Side-chain choices in a minibinder against an Aneurinibacillus ATPase domain

This site asks a binder to cover exposed aliphatic and aromatic side chains on helices while also accommodating the charged and polar groups around them. Burying the greasy surface is favorable, but any polar group stripped of its water along the way needs a new partner. The target is a histidine kinase-like ATPase domain-containing protein from Aneurinibacillus, and the binder is an 88-residue minibinder.

Target sequence: MLTYDFHNMAKENVKSYVELILRDLRSELSLQEECLLHYSLQLGIWEILINIIDHSPKAAANCHTHITIRWTDSDIVLKITNRDSGFDWRKCLMTGLPSPAQQRGRGLYIIQSISKHFTFDENGESANITFARK

Starting binder: MSSGTIRWARAEGYLFTEDLKTGTATLLPDPDAPDEFEPDPEELEPLIILFIEYFYMLLEMYADDEEKKKALKKSIEDFKEELEKLRQ

Predicted complex (target, then binder):
Amino acid sequence: MLTYDFHNMAKENVKSYVELILRDLRSELSLQEECLLHYSLQLGIWEILINIIDHSPKAAANCHTHITIRWTDSDIVLKITNRDSGFDWRKCLMTGLPSPAQQRGRGLYIIQSISKHFTFDENGESANITFARK
Amino acid sequence: MSSGTIRWARAEGYLFTEDLKTGTATLLPDPDAPDEFEPDPEELEPLIILFIEYFYMLLEMYADDEEKKKALKKSIEDFKEELEKLRQ
């Protein structure tokens, strides 16, 4: 299992966070860099983090994103929890709206199309995203 | 790499290639695929869509690099054109 704790994420840092996660996944899963699963993970994680940044309440001090990654032979499962925030996955997913950049809402639809499952808990604090390893 | 570094992914009988100097990208049949491999539009369309979105991600990632942005925009245009051909 991999665990990440990111504090006060900014867009200029997202590239580094995504590469950190992918590097660990390549090591743990012997995942090749130039395969569809790797491209899907890179795109999916990028869109997740950008969406969190774009929709996080500005008044929340010290925003904290907690990510766990687990896997089986068939699945890779990400659980993303936004602590200390008013961030709500239900609003980001259900409306497809609300960032100032309407084009940005497209990213969550992409995650739904490339993932096996995309679900969130009842209060919208945590999202669970499953990628097929096959 | 000095030769215009090319990346590729092997998936479902296709190869993705990218010339890192020009930003030109292609999705071609894998030369190691079986002799009678024919591209399946139903399999190819999701791949093209995936790579279009991947290129949009790269545009945001390289927002300060106008040369890479120009190449990425061309790749997006080329892949959108291929997508339209499949949907006829």

Every structure here is computed, and every effect on binding is a prediction from the modelled interface, not a measurement. Each variant is made from, and compared with, the best design so far, called the parent. The starting design cannot be placed on the target with confidence.

1. Binding-wise, the R10N variant is predicted to be about unchanged. Asn10, on the binder's first strand, has no consistent contact with the target, so there is no sign that the positive charge at this position matters. The starting design remains the parent.

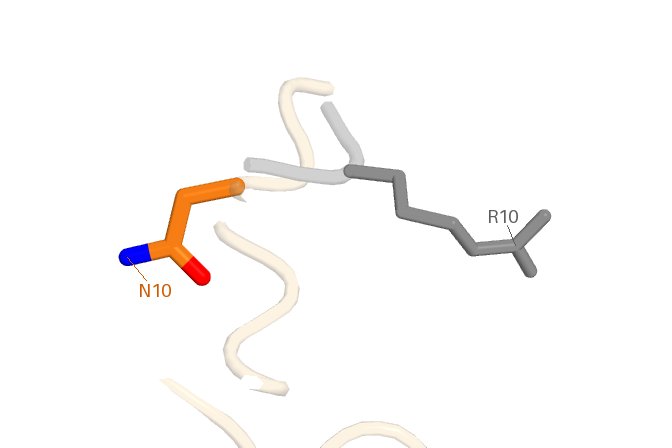
R10N, with the old binder laid onto the new pose and no target residue near enough to draw; close-ups show old side chains in gray, new ones in orange and target residues in blue. These views use one predicted model apiece and draw its polar contacts as dashes; the text counts only contacts that most of the models share.

2. For Y54Q, the predicted call is reduced binding. An aromatic ring on the binder's first helix gives way to a flexible amide. That may cost buried surface, but neither design has a reliable placement against which to check the idea. Tyr54 stays.

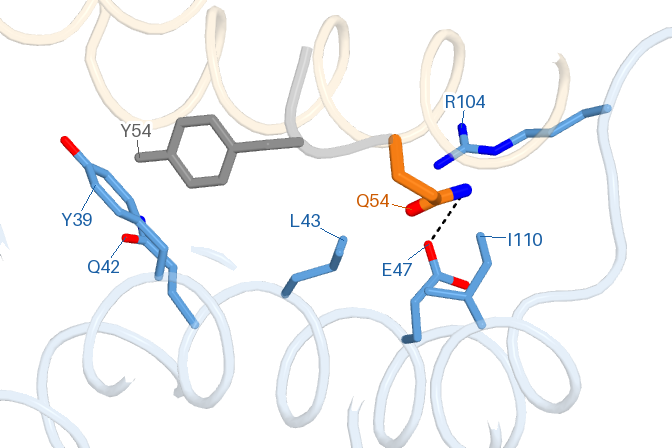
Y54Q with target Tyr39, Gln42, Leu43 and Ile110.

3. The binder carrying E60L underperforms the parent in predicted binding. Leucine replaces a carboxylate on the first helix with a branched hydrocarbon. The complex remains uncertain, so contacts cannot explain the loss, and Glu60 is kept.

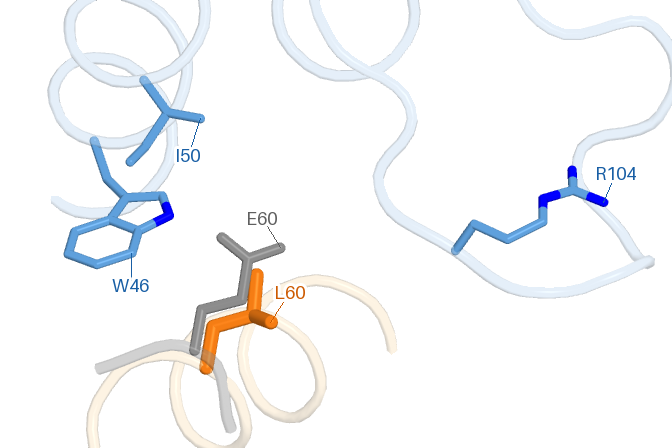
E60L with target Trp46, Ile50 and Arg104.

4. In modelled binding, the M61I variant is impaired. Isoleucine keeps this first-helix position hydrophobic but is shorter than methionine and branched near the backbone. Shape may therefore matter, although there is no dependable complex to show how. Met61 stays.

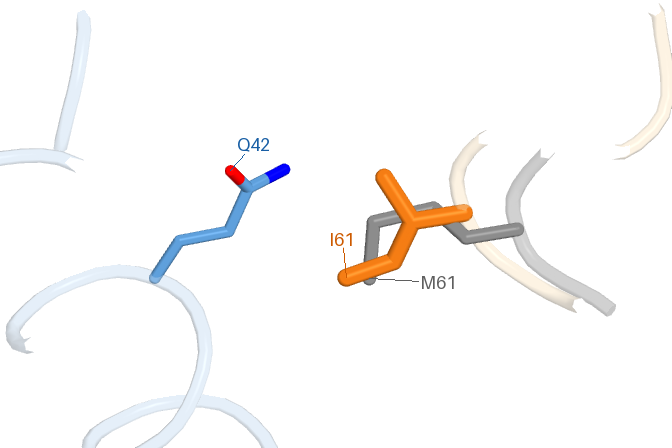
M61I with target Gln42, the old binder laid onto the new pose.

5. Next is M57F, and the prediction is weaker binding. A rigid ring replaces a pliable thioether chain on the first helix. The binder's position is unresolved both before and after, leaving the cause open, and the substitution is dropped.

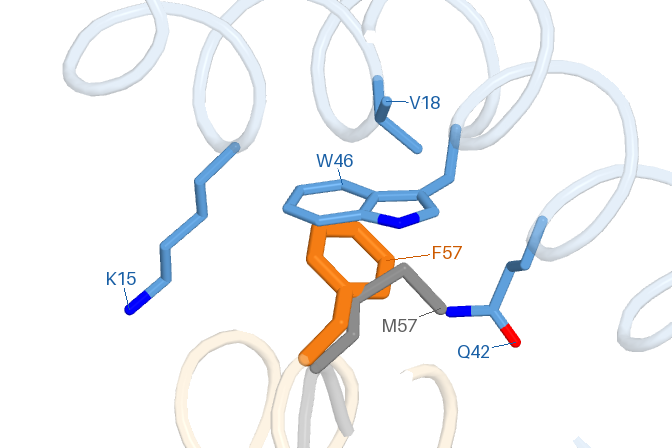
M57F with target Lys15, Val18, Gln42 and Trp46, the old binder laid onto the new pose.

6. With A9V, the binder outperforms the parent in predicted binding. The complex is now well defined, with Val9 on the first strand resting against target Glu34, Cys35, Leu36 and Tyr39, where a loop meets a helix. Valine probably fills space that alanine leaves empty, and its branching also suits a strand. This variant becomes the parent.

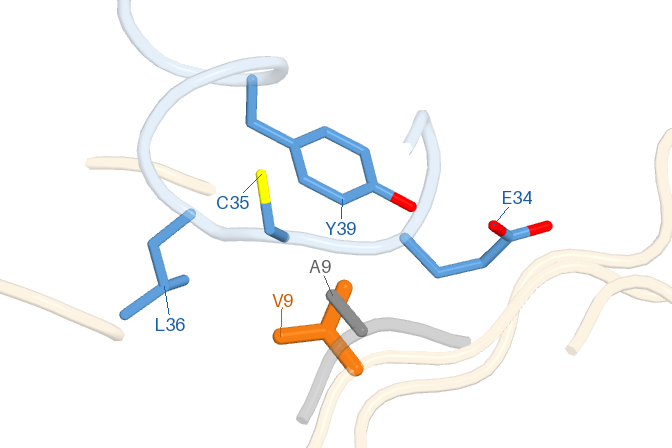
A9V with target Glu34, Cys35, Leu36 and Tyr39.

7. Binding of the R7I variant is predicted to be impaired. In the parent, Arg7 on the first strand lies along target Glu33, Glu34 and Tyr39, forming a salt bridge to Glu33 and a hydrogen bond to Tyr39. Ile7 keeps none of this, and binder Val9 loses touch with Glu34 and Cys35. A new contact between binder Trp8 and target Tyr39 apparently cannot compensate. Arg7 stays.

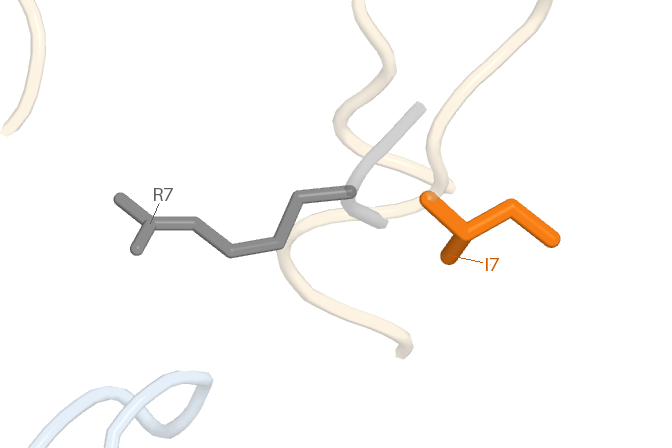
R7I, with the old binder laid onto the new pose and no target residue near enough to draw.

8. For M57F, now on the Val9 background, the computed call is greatly reduced binding. The parent's Met57 fits against target Gln42, Leu43 and Trp46, whereas the variant has no reliable placement. Methionine can bend around its neighbors, and a phenyl ring is probably too wide and stiff for this spot. The parent stands.

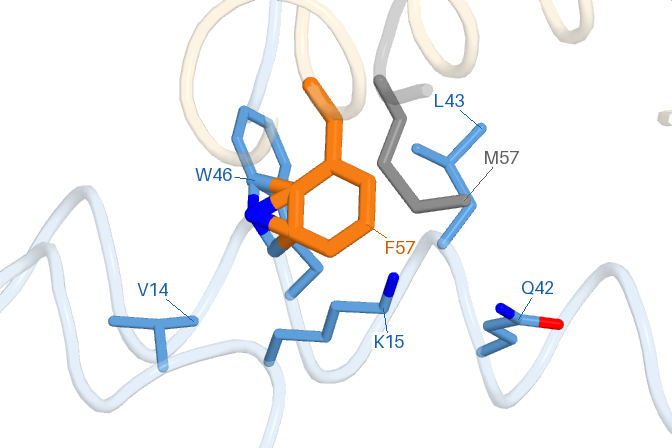
M57F with target Lys15, Gln42, Leu43 and Trp46.

9. The binder carrying L28E far outperforms the parent in predicted binding. Neither leucine nor glutamate at this third-strand position makes a lasting target contact. Elsewhere, binder Trp8 gains a backbone hydrogen bond to target Glu34, while binder Tyr54 gives up its hydrogen bond and packing with target Gln42. The effect looks indirect, perhaps through how the sheet sits, and the contacts do not explain its size. Glu28 is carried forward.

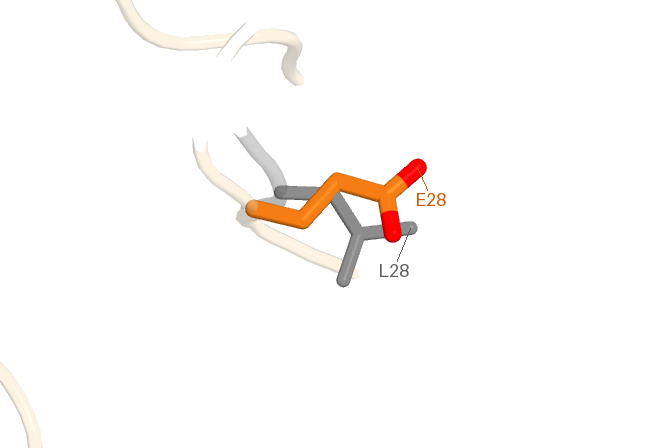
L28E, with no target residue near enough to draw.

10. Binding-wise, the R7H+L50F+M61I variant is predicted to be severely impaired. On the first helix, Leu50 only grazes target Ser40, Leu43 and Ile114, while Phe50 presses against these as well as Leu36 and Tyr39. Ile61 retains methionine's contacts with target Lys15 and Trp46. His7, shorter than arginine and mostly neutral, loses the salt bridge to target Glu33. The hydrogen bonds from binder Trp8 to target Glu34 and from binder Glu18 to target Tyr39 also go. The added packing seems not to repay the polar losses, but no single substitution can be blamed, and none is kept.

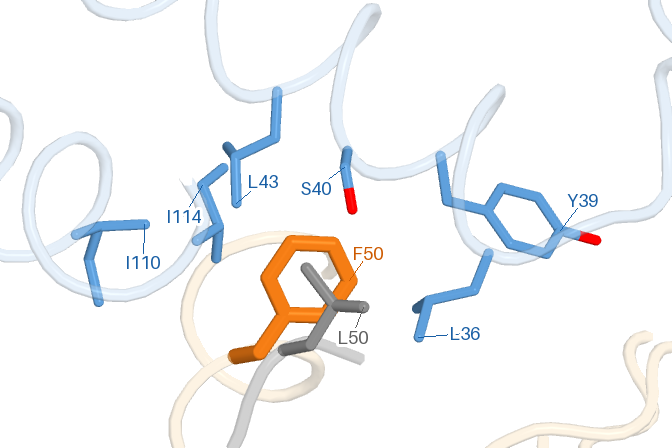
L50F with target Leu36, Tyr39, Ser40, Leu43 and Ile114.

11. Turning to E18R, the prediction is much weaker binding. Glu18, on the binder's second strand, hydrogen-bonds to target Tyr39, while Arg18 finds no regular partner. Binder Arg7 also loses its salt bridge to target Glu33, and Trp8 its backbone bond to Glu34, although binder Tyr54 regains target Gln42. Reversing the charge removes an acceptor for the tyrosine hydroxyl and may also repel Arg7. Glu18 stays.

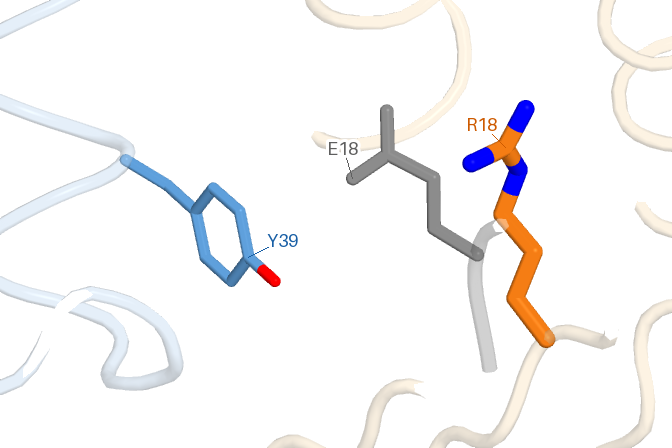
E18R with target Tyr39.

12. With P31E, the binder falls far below the parent in predicted binding. This loop position has no persistent target contact in either design, yet binder Trp8 loses its backbone bond to target Glu34 and binder Met61 leaves target Lys15. Proline restricts the backbone, so it may help hold the fold in register, but that is an inference. Pro31 is retained.

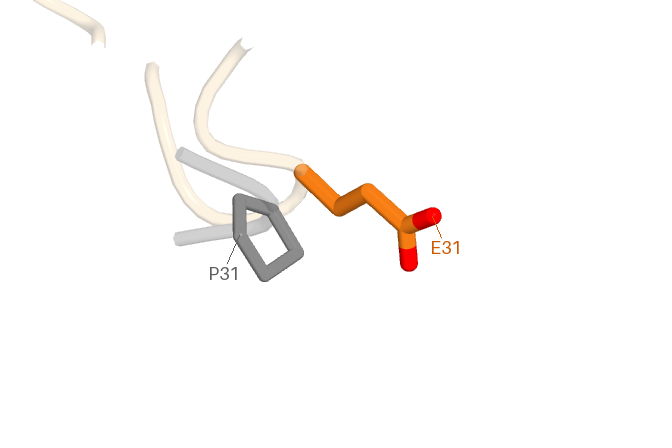
P31E, with no target residue near enough to draw.

13. Modelled binding of the Y54L variant is severely impaired. The parent's Tyr54 lies against target Tyr39, and with leucine the complex becomes uncertain. Since glutamine also fares poorly here, the position seems to need something of tyrosine's size and shape that neither an amide nor an aliphatic chain supplies. The parent is unchanged.

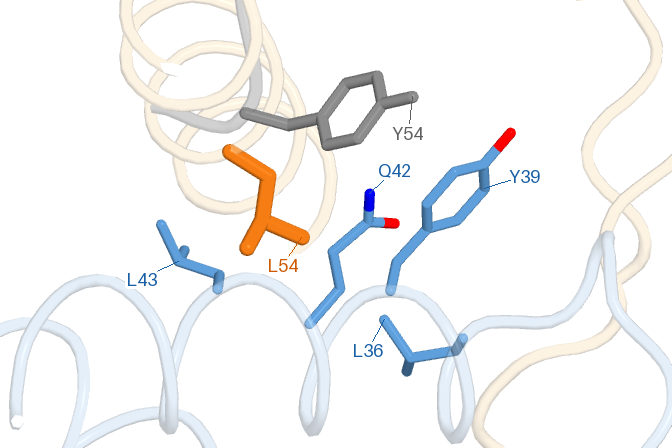
Y54L with target Leu36, Tyr39, Gln42 and Leu43.

14. For L50F+F51E+M57V, the predicted call is sharply reduced binding, and the binder no longer docks convincingly. In the parent, Phe51 covers target Leu36 and Tyr39, Met57 reaches Gln42, Leu43 and Trp46, and Leu50 makes only glancing contact. Glu51 would put charge against a hydrophobic patch, Val57 would shorten the reach, and Phe50 adds bulk. Their effects cannot be separated, and all are discarded.

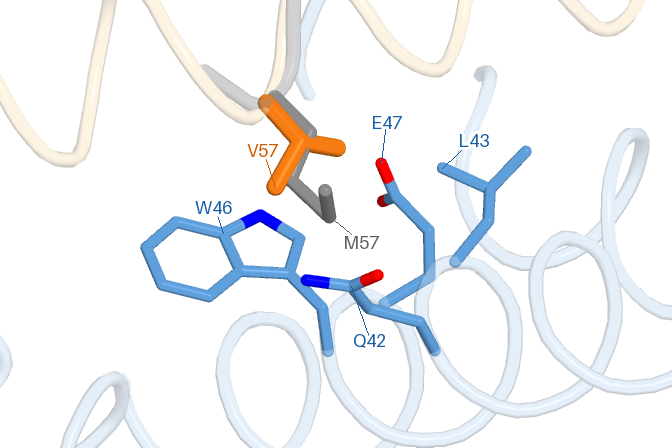
M57V with target Gln42, Leu43, Trp46 and Glu47, the variant laid onto the earlier design's pose.

15. The binder carrying V9L greatly underperforms the parent in computed binding. Leu9 still meets target Cys35, Leu36 and Tyr39, but no longer Glu34. Binder Trp8 loses its backbone bond to that glutamate, and binder Phe51 comes away from Leu36. With alanine apparently too small and leucine perhaps long enough to displace the strand, valine looks the closest fit, and it stays.

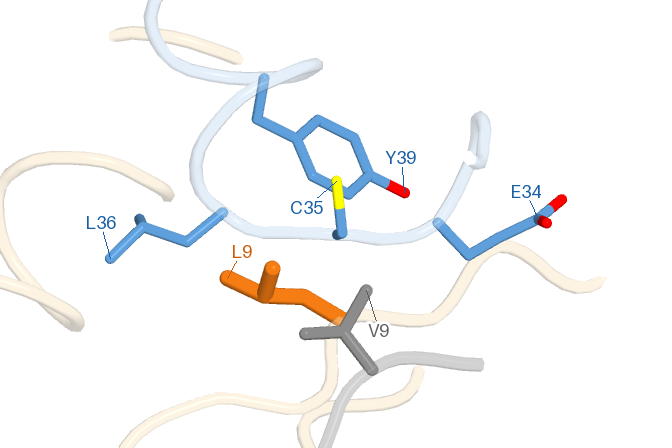
V9L with target Glu34, Cys35, Leu36 and Tyr39.

16. Binding-wise, the L47F+Y54F+E60D variant is predicted to be badly impaired. The parent's Leu47, Tyr54 and Glu60 touch target Leu36, Tyr39 and Trp46 respectively, while the variant cannot be reliably positioned. Each change looks conservative, but together they add bulk, remove a hydroxyl and shorten a side chain along the same contact helix. Which matters most is unresolved, and none is kept.

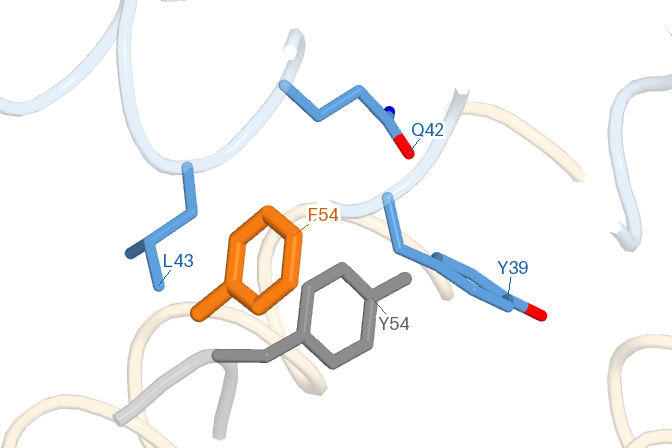
Y54F with target Tyr39, Gln42 and Leu43.

17. Next is T5R+W8R+Y62N, and the prediction is enhanced binding. Arg8 preserves tryptophan's hydrogen bond to target Glu34, as a bond made through the backbone can. Loop position 5 stays clear of the target, and Asn62 gives up tyrosine's faint contact with target Lys15. Extra positive charge may complement target Glu33 and Glu34, but no new contact explains the gain and no substitution is tested alone. All three pass into the new parent.

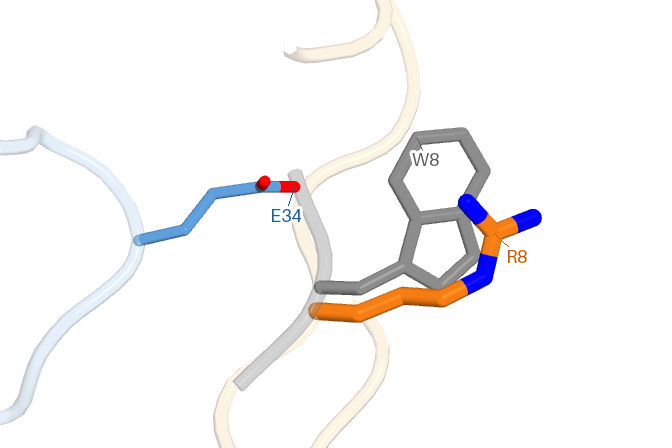
W8R with target Glu34.

18. With E53D, the binder roughly matches the parent in predicted binding. Asp53, on the first helix, keeps glutamate's contacts with target Leu43 and Ile110 but loses the salt bridge to Arg106. That ion pair seems to contribute little, perhaps because water competes for it. The parent keeps Glu53.

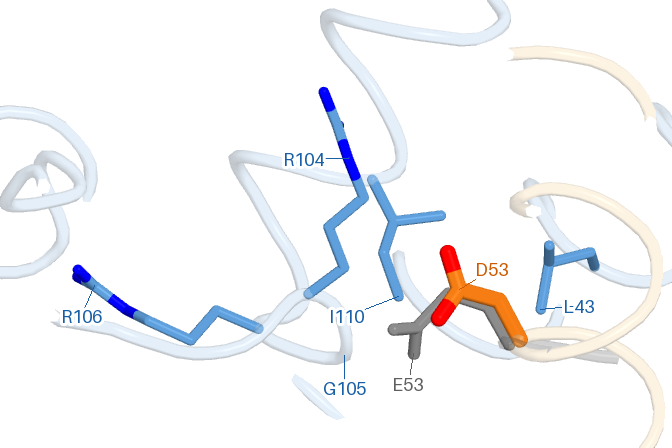
E53D with target Leu43, Arg106 and Ile110.

19. In the current background, binding of the R7I variant is predicted to be severely impaired. Ile7 rests on target Tyr39 but loses arginine's contacts with Glu33 and Glu34, salt bridge included. Binder Arg8 loses its backbone bond to Glu34, and binder Phe51 its contact with target Leu36. The binder's Arg5 and Arg8 do not rescue it, which suggests that the placement of the charge matters. Arg7 stays.

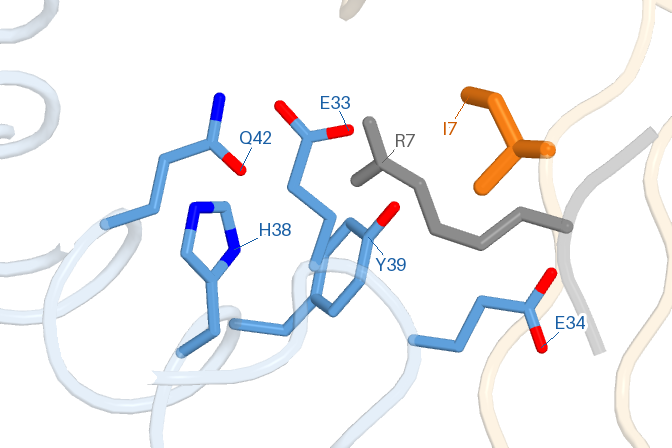
R7I with target Glu33, Glu34, His38, Tyr39 and Gln42.

The best design overall is variant 17, which differs from the start by T5R+W8R+A9V+L28E+Y62N. It has a confidently modelled interface and is predicted to bind far better than the starting design.

Final binder: MSSGRIRRVRAEGYLFTEDLKTGTATLEPDPDAPDEFEPDPEELEPLIILFIEYFYMLLEMNADDEEKKKALKKSIEDFKEELEKLRQ

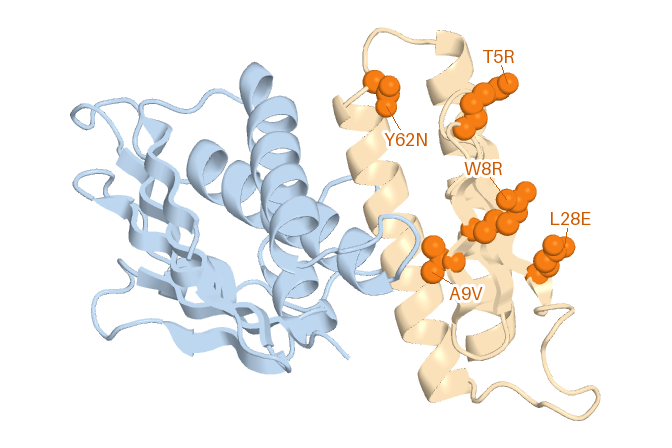
The whole final complex, with the target in pale blue, the binder in pale orange and side chains that differ from the start as orange spheres.

The predictions favor a binder that meets the target's acidic loop with a strand and its hydrophobic surface with a helix. On the binder's sheet, they favor arginine at position 7 to pair with target Glu33, a compact valine at 9 against target Glu34, Cys35, Leu36 and Tyr39, and glutamate at 18 to accept a hydrogen bond from that tyrosine. Position 8 bonds to Glu34 through its backbone, as either tryptophan or arginine, and loss of that bond repeatedly accompanies large predicted drops.

On the binder's first helix, the preferred arrangement has Leu47 and Phe51 over target Leu36, the ring of Tyr54 against target Tyr39, flexible Met57 among target Gln42, Leu43 and Trp46, and the long chains of Glu60 and Met61 against that tryptophan. Positions 47 and 51 are varied only in combinations, so their individual needs are less certain, and position 53 accepts either acid. Away from the interface, the models prefer glutamate at 28 and proline at 31, and they favor Arg5, Arg8 and Asn62 as a set.

The predictions argue against removing the charge at binder position 7, reversing it at 18, going from valine to leucine at 9, taking the ring from 54 or adding one at 57. Greater hydrophobic bulk is no dependable route to better predicted binding here, and side chains that fit while leaving the strand's polar contacts intact appear to serve best.